The surface this binder covers is mostly helical, with a stretch of aromatic and aliphatic side chains next to a more polar, lysine-rich edge. It belongs to a Retrotransposon Copia-like N-terminal domain-containing protein from Prunus.

Target sequence: MDRNNYLCWKTQFQDILEIHDLEEVVKSDARPDKKLADGSINPAYSKDKLVLSWIKATSSPQIKTLLIPCKTASEAWSLLGKRLSPLSKTYVRTLRDQIRTLKKESENMVAEYLMHAKSLYDSLVAAGSQMTNEELIKYILDGLGHDYKEFTTSLPLRSSLSFDGFYDLLRRNN

Starting minibinder, 65 residues: RSRSRKRRIAEALERAIENDKDADEILEALISVAESDDDDDDDDSAEKILISDFLIMRLRFQYVA

Predicted starting complex, target first:
């Protein structure tokens, strides 16, 4: 996990915590003692260390460095929310804007244009944002320009066309 | 049988805490126990699912340059 996919990571991490009844571990400000009065390991301490370990192990080396001072799962969770949530939202917005403004330049091949569009889409999905194949194809068509109008007009807009199917049609006709 | 994946994971966690392992060392110990078991044991589903969910998430979000 890094600043670009934090939102996707957060959603999936929260889902795992919820399934296993561990949500309180990241919400609690408690710093549980390592040992109970009887000298046994405190289960609350063990559970906190487990979740903290999960946060760190799913983090990139740069984010692991940021998490070094964190002693509890709640501290790590709060730090990530404060530091990464704005950056991840900005990254998602940037990718959406790049897809929405896709334009094939005359000097570029159709294959290069489509691979760039696919790369942006894959990055957007990895960042936790949802876009349908139909939405992606619409923006790709908007960016093709007048030289492809005959192909664009012949394409069935209401059909359940996958990106791979669209890619093949466009390559064959151009 | 008294041996279980849940018990082995709990023991690994307790040993790592008693030896003052950091959070990364704790995790590697738990993954090692979860991944090293080639036996077809019918372990407690909750602990197996938890480690499996975490391993899948690590693979999704692990970045190697």
């Amino acid at each position: 996990m890094d600043r670009n996919n934090y939102l996707c990571w957060k959603t999936q991490f929260q889902d795992i915590l919820e399934i296993h009844d561990l949500e309180e571990v990241v919400k609690s400000d408690a710093r549980p003692d390592k040992k109970l009065a009887d000298g046994s390991i405190n289960p609350a301490y063990s559970k906190d260390k487990l979740v903290l370990s999960w946060i760190k192990a799913t983090s990139s080396p740069q984010i692991k460095t940021l998490l070094i001072p964190c002693k509890t799962a709640s501290e790590a969770w709060s730090l990530l929310g404060k530091r990464l949530s704005p950056l991840s939202k900005t990254y998602v917005r940037t990718l959406r804007d790049q897809i929405r403004t896709l334009k094939k330049e005359s000097e570029n091949m159709v294959a290069e244009y489509l691979m760039h569009a696919k790369s942006l889409y894959d990055s957007l999905v990895a960042a936790g944002s949802q876009m349908t194949n139909e939405e992606l194809i619409k923006y790709i068509l908007d960016g093709l320009g007048h030289d492809y109008k005959e192909f664009t007009t012949s394409l069935p807009l209401r059909s359940s066309l996958s990106f791979d199917g669209f890619y093949d049609l466009l390559r064959r006709n151009n | 049988r008294s041996r279980s994946r849940k018990r082995r994971i709990a023991e690994a966690l307790e040993r790592a805490i008693e030896n003052d392992k950091d959070a990364d060392e704790i995790l590697e110990a738990l993954i090692s126990v979860a991944e090293s078991d080639d036996d077809d044991d019918d372990d407690d589903s909750a602990e197996k699912i938890l480690i499996s969910d975490f391993l899948i998430m690590r693979l999704r979000f692990q970045y190697v340059a």

The structures and all effects on binding come from computational prediction, and none has been measured.

At the start, binder helix 1 lies against target K34, I41, Y45 and S46, and helix 2 against target K49, S53, W54, K56 and A57. Helix 3 runs from target H20 and L22 toward the target's N-terminus. Substitutions are always in the binder, and each mutant is built on the best design so far, the baseline.

The first mutant is Y63->F, at a position in the C-terminal loop with no lasting target contact. Were the binder to take it on, predicted binding would be about the same, so the baseline stays. The phenylalanine finds no partner either, which suggests the hydroxyl matters little. Binder I17 and D20 lose their contacts with target K34 at no apparent cost.

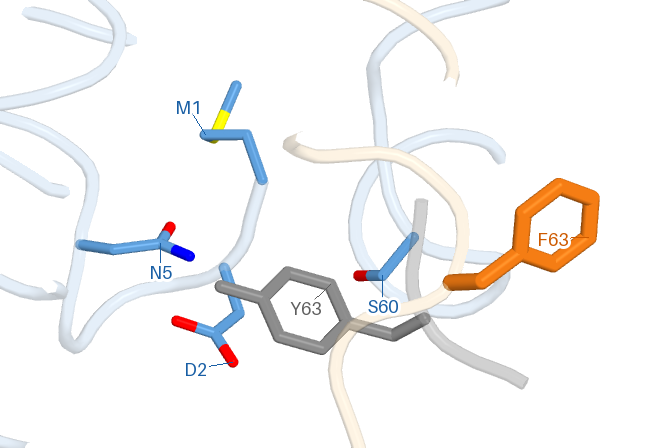
Y63->F, with the old side chain in gray, the new one in orange, and target M1, D2, N5 and S60 in blue. In every panel, a dashed line is a polar contact in that particular model; some don't hold up in repeat predictions, and the text doesn't count them.

In E14->D + A46->D, the helix 1 glutamate has no settled partner and the helix 3 alanine only grazes target H20. Carrying both, the binder is predicted to bind more strongly, and this becomes the baseline. D14 hydrogen-bonds to target S46 and rests against target I41, while D46 stays marginal. The shorter acid plausibly holds its carboxylate at a good distance from the serine, though the two substitutions are not tested apart.

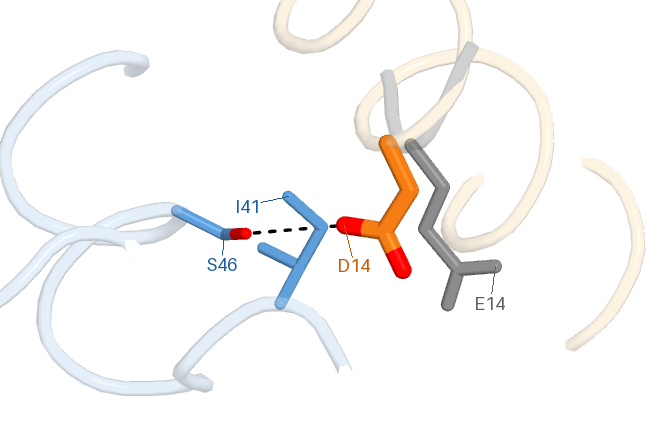
E14->D beside target I41 and S46.

F61->Y adds a hydroxyl to a helix 3 ring that nestles among target M1, N5, C8, W9 and Q12, with a main-chain hydrogen bond to that M1. The predicted consequence is that binding worsens, and F61 stays. The binder adopts a different pose, in which the tyrosine has no stable contact. The site probably cannot accommodate the extra length or satisfy a buried hydroxyl.

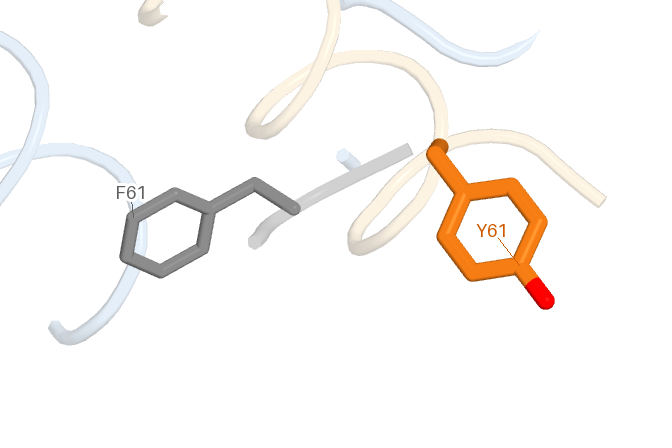
F61->Y, with the old binder superimposed on the mutant's pose and no target residues drawn.

E18->P + F61->M replaces the same ring, along with a helix 1 glutamate that now forms a salt bridge with target K35. Set against the baseline, this mutant is predicted to bind far worse and is dropped. It cannot be placed reliably on the target, so there are no new contacts to read. Proline may disturb the helix as well as removing the charge, and methionine lacks the ring's flat face.

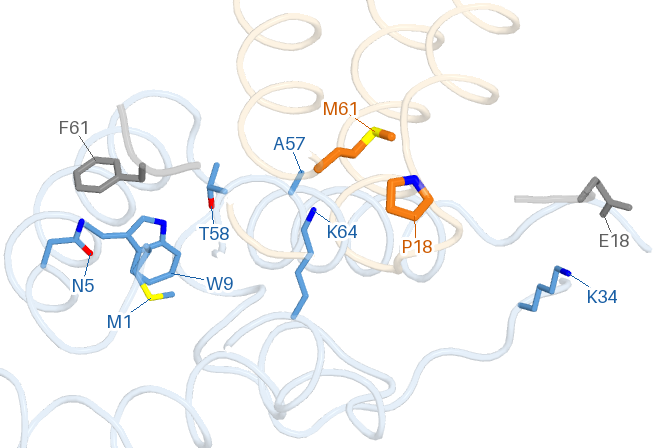
E18->P + F61->M laid onto the earlier pose, with target M1, N5, W9 and K34.

R58->K + F61->W changes a helix 3 arginine that brushes target A57 and T58, and enlarges the ring beside target W9. Introduce the pair and you get a steep decline in predicted binding, so neither is kept. No trustworthy pose emerges. I suspect the indole is too bulky for the site, but the lysine may contribute.

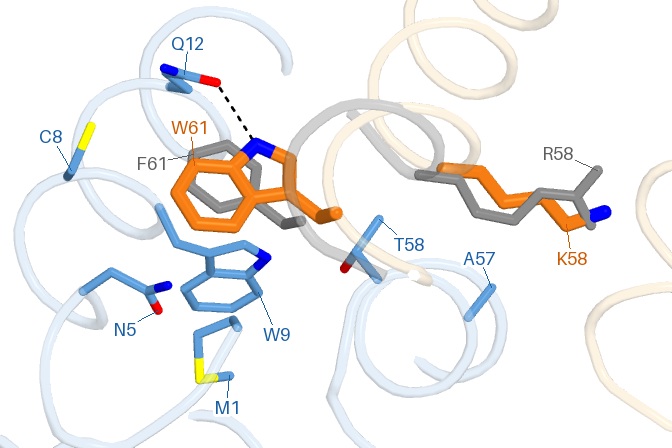
R58->K + F61->W near target M1, N5, C8, W9, Q12, A57 and T58.

M57->F + F61->M swaps two side chains a turn apart, both touching target W9 and Q12, with the methionine also reaching target F13 and I16. Were the binder to take on the swap, the expected result would be a large loss of binding, and the baseline stands. The mutant's placement is uncertain. Since composition is unchanged, it seems to matter where each hydrophobic shape sits.

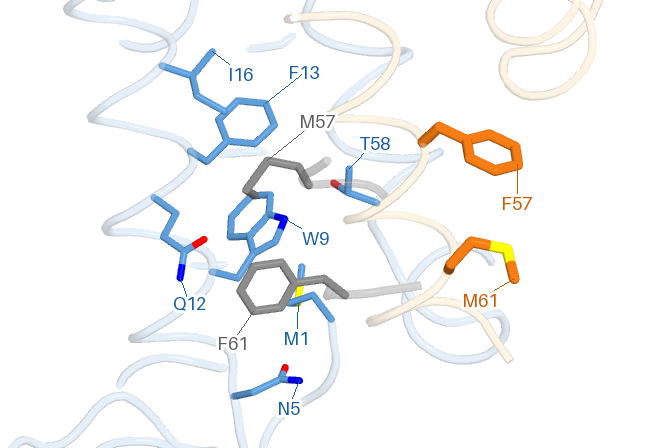
M57->F + F61->M laid onto the earlier pose, with target M1, W9, Q12, F13 and I16.

L13->I + D46->T alters a helix 1 leucine lying against target S46 and L50, and the aspartate at the fringe of target H20. With these, the binder is predicted to be weaker than the baseline, which is retained. I13 keeps only target L50, T46 remains peripheral, and binder I17 and D20 lose their polar links to target K34. Both new residues are beta-branched, which may suit these helices poorly.

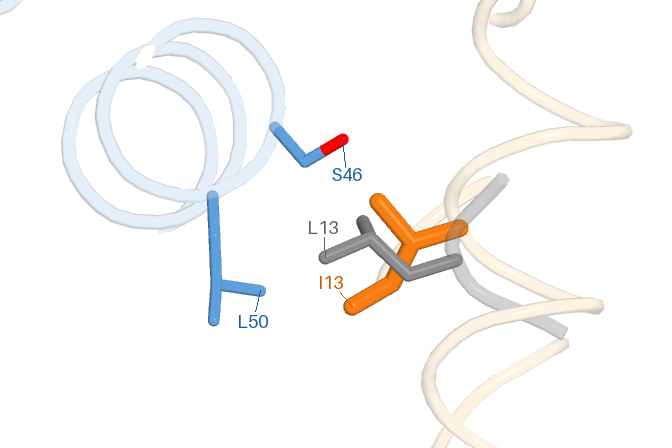
L13->I next to target S46 and L50.

F54->M replaces a helix 3 ring that contacts target F13, I16 and W54. For this single substitution, computed binding improves, and it is carried forward. The methionine settles against target L50 and W54, although binder I17 loses its backbone hydrogen bond to target K34. A flexible hydrophobic chain probably fits beside the tryptophan more easily than a rigid ring.

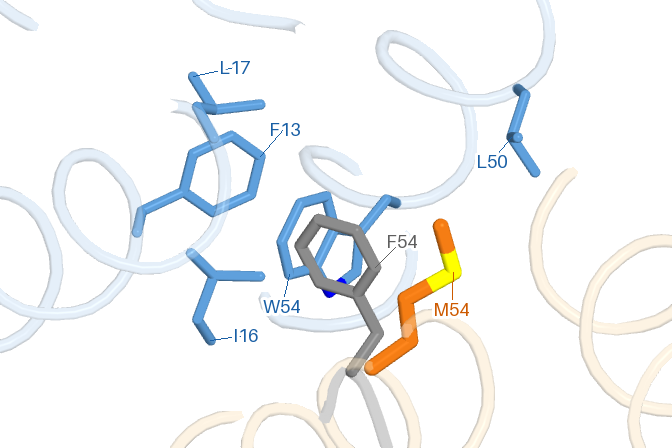
F54->M among target F13, I16, L17, L50 and W54.

D14->Q + R58->V removes the aspartate engaging target S46 and I41, and the arginine skimming target A57 and T58. Compared with the baseline, the mutant's modelled binding is far worse, and it is discarded. Q14 still touches target I41 but makes no bond to the serine, V58 hardly reaches the target, and binder E18 loses its salt bridge. The missing polar contacts and valine's low helix propensity could both matter.

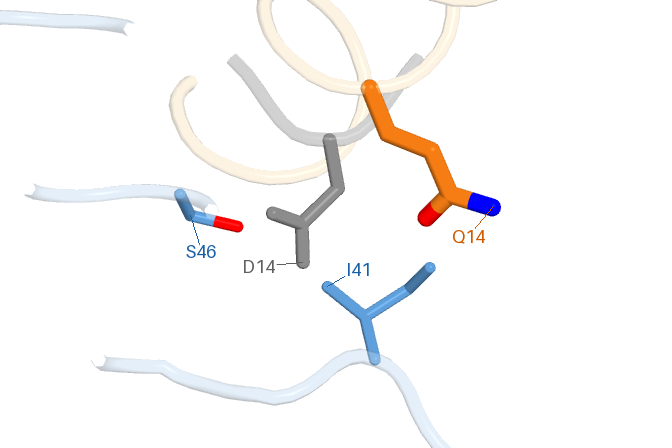
D14->Q with target I41 and S46.

D14->E + D46->Y returns the partner of target S46 to glutamate and enlarges the residue just within reach of target H20. Make these changes and predicted binding declines, so both aspartates stay. Y46 lies against that histidine and hydrogen-bonds to its backbone and side chain, while E14 keeps target I41 but loses the serine. That loss may outweigh the tyrosine's new contacts, consistent with a preference for a short side chain at binder position 14.

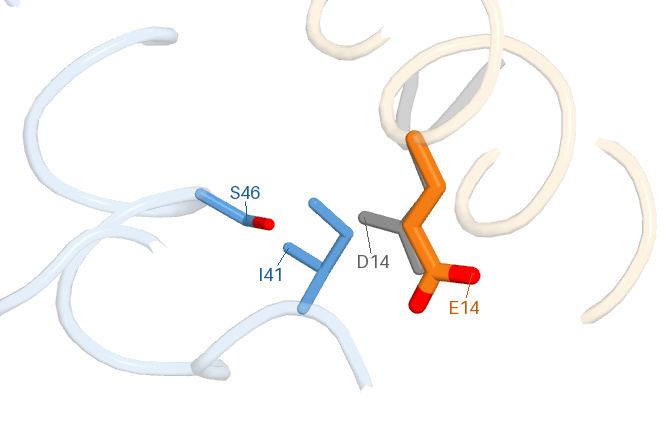
D14->E alongside target I41 and S46.

I49->W + L50->I changes helix 3 neighbours that both touch target H20, the leucine also meeting target L22 and W54. Were the binder to adopt them, predicted binding would fall sharply, so they are left behind. W49 makes only glancing contact with the histidine, and I50 loses target L22 and W54. The indole appears to add no useful packing, while isoleucine may lack leucine's reach.

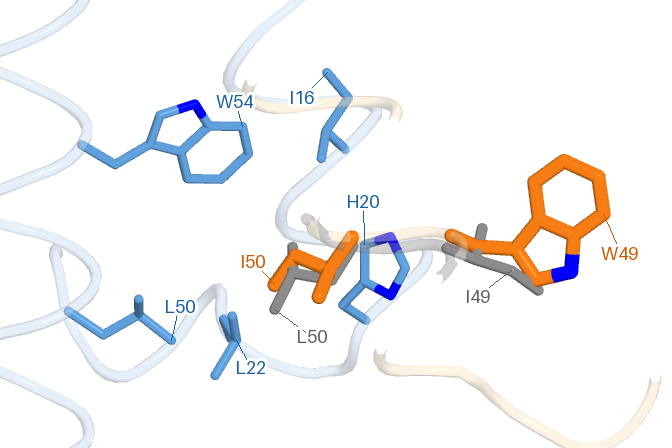
I49->W + L50->I near target I16, H20, L22, L50 and W54.

L27->F + L50->F puts rings in place of a helix 2 leucine lightly touching target A57 and the leucine against target H20, L22 and W54. Carrying them, the binder is expected to be far weaker, and the baseline is unchanged. F27 rests on target A57, and F50 adds target L50 to the old partners. However, binder I26 leaves target K49 and binder M54 leaves target L50, so the rings may be crowding out their neighbours.

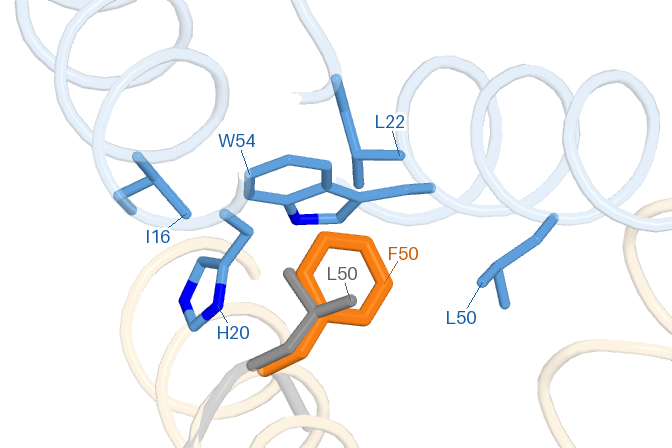
L50->F amid target I16, H20, L22, L50 and W54.

E18->W + Q62->K replaces the glutamate paired with target K35 and a loop glutamine hydrogen-bonded to the backbone of target A57. Here the prediction is that binding roughly holds, and the baseline is kept. W18 lies along target K35 and I41, while K62 touches target T58 but sits near the like charge of target K64. New packing may offset the lost polar interactions.

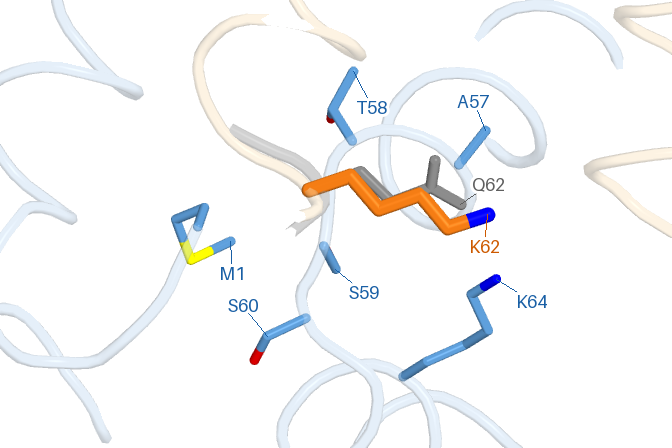
Q62->K with target M1, A57, T58, S59, S60 and K64.

A23->D + L30->V falls in helix 2, where the alanine sits against target S53 and K56 and the leucine just reaches target L50. Weighed against the baseline, this mutant is predicted to bind better and takes its place. D23 forms salt bridges with target K49 and K56 and a hydrogen bond to target S53. V30 remains marginal, and binder I31 now meets target W54. A carboxylate between lysines is the likeliest explanation, though its effect is not isolated.

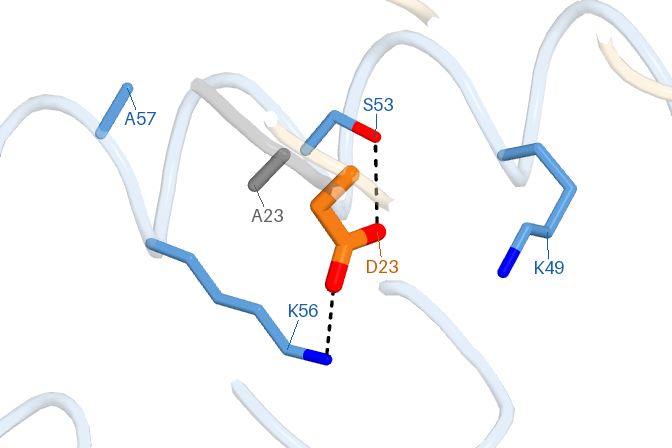
A23->D facing target K49, S53, K56 and A57.

L13->R puts a charge in place of the leucine on target S46 and L50. Introduce it and computed binding drops, so the leucine stays. The arginine hydrogen-bonds to target S46 and still touches target L50. That bond probably does not repay the cost of partly shielding a charge from water where leucine fits comfortably.

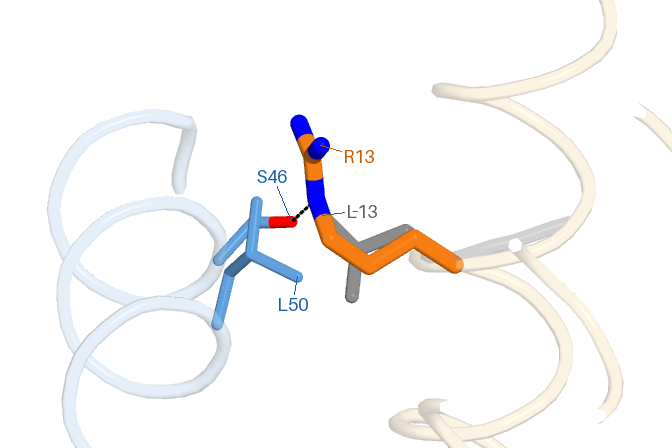
L13->R beside target S46 and L50.

E18->D + L27->F shortens the acid contacting target K35 and I41, and enlarges a leucine that now lies on target S53 and W54. Were both adopted, the predicted result would be a large loss of binding, so neither is. D18 keeps the same partners and F27 adds target A57, but binder D23 loses its bond to target S53, binder I31 leaves target W54, and binder M54 leaves target F13. The ring may again be displacing nearby side chains, though the shorter acid could share the blame.

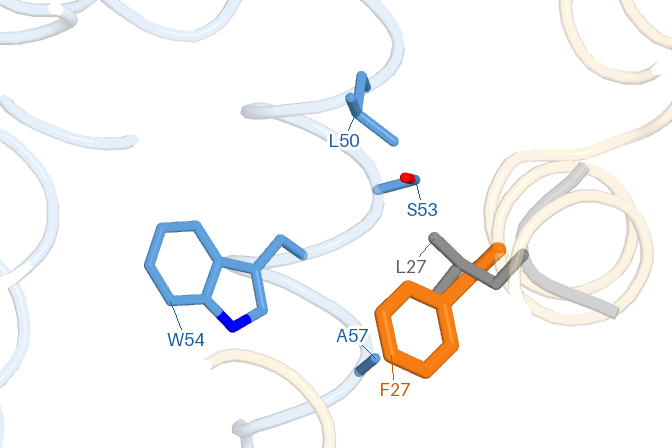
L27->F near target L50, S53, W54 and A57.

I31->M + L50->M replaces the helix 2 isoleucine on target W54 and the leucine on target H20 and L22. With both methionines, the binder is predicted to be far weaker, and the mutant is set aside. M31 has no persistent contact, and M50 keeps only the histidine. These positions may need the firmer shape of their branched side chains.

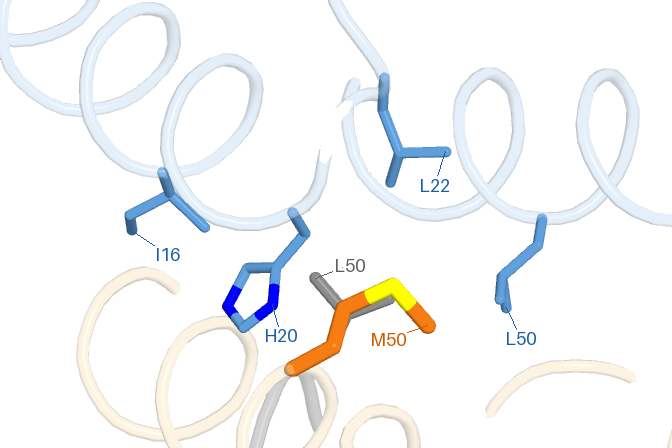
L50->M with target I16, H20, L22 and L50.

L13->I + R60->S alters the leucine on target S46 and L50 and a helix 3 arginine whose hydrogen-bond partner is target Q12. The modelled consequence is that binding worsens greatly, and the baseline stays. S60 has no steady partner, presumably being too short. I13 keeps its neighbours, but binder D14 and I17 lose their hydrogen bonds to target S46 and K34, so both helices may be affected.

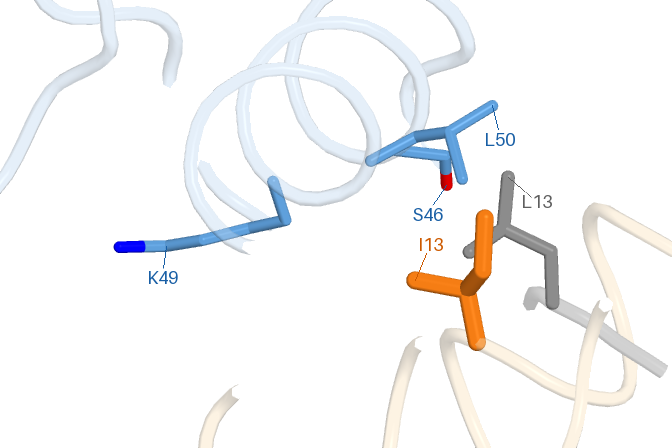
L13->I with target S46, K49 and L50.

L13->I + R58->M changes that same leucine on target S46 and L50, plus the arginine now resting on target A57. Against the baseline, predicted binding is far worse, and neither is carried forward. I13 loses target L50 and binder L55 loses target W54, while M58 touches target A57 and T58. With contacts gained as well as lost, the size of the drop is not well explained.

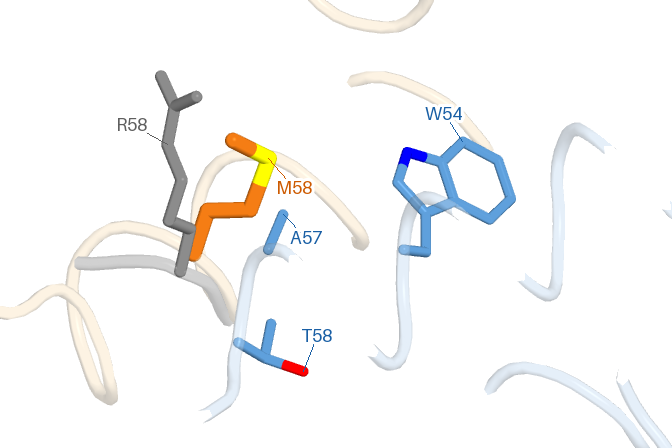
R58->M beside target W54, A57 and T58.

The best design overall carries E14->D + A23->D + L30->V + A46->D + F54->M. It is predicted to bind far better than the start, with a confidently modelled interface.

Final sequence: RSRSRKRRIAEALDRAIENDKDDDEILEAVISVAESDDDDDDDDSDEKILISDMLIMRLRFQYVA

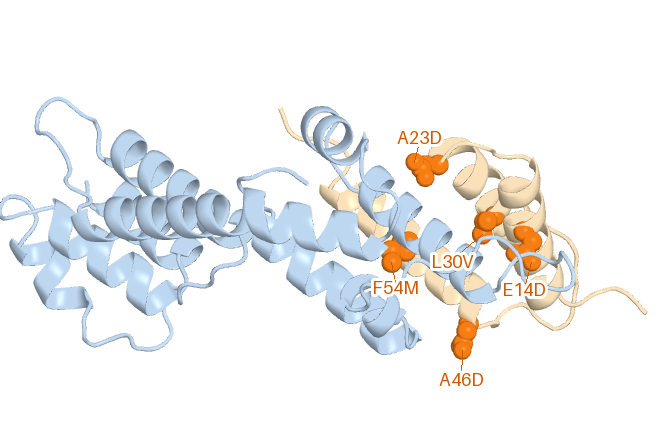
The whole final complex, with the target in pale blue, the binder in pale orange and side chains that differ from the start as orange spheres.

The predictions favor a closely fitted hydrophobic face on binder helix 3: F61 among target M1, N5, C8, W9 and Q12, methionines at 54 and 57 over target F13 and I16, and leucine at 50 against target H20 and L22. Single substitutions support F61 over tyrosine and M54 over phenylalanine, while the case for the other two rests on paired changes. Binder L27 and I31 add aliphatic cover for target W54, and binder D53, never varied, and R60 hydrogen-bond to target H20 and Q12 respectively.

Along the polar edge, they favor well-placed acids: binder D23 between target K49 and K56, D14 at target S46, and D20 and E18 at target K34 and K35, although tryptophan seems tolerated at 18. Binder L13 and I17 supply the packing beside them. The models argue against arginine at 13 and tyrosine at 61. With less certainty, since these come in pairs, they also disfavor isoleucine at 13, longer side chains at 14, proline at 18, aromatic bulk at 27, 49 or 57, and replacing binder L50, R58 or R60.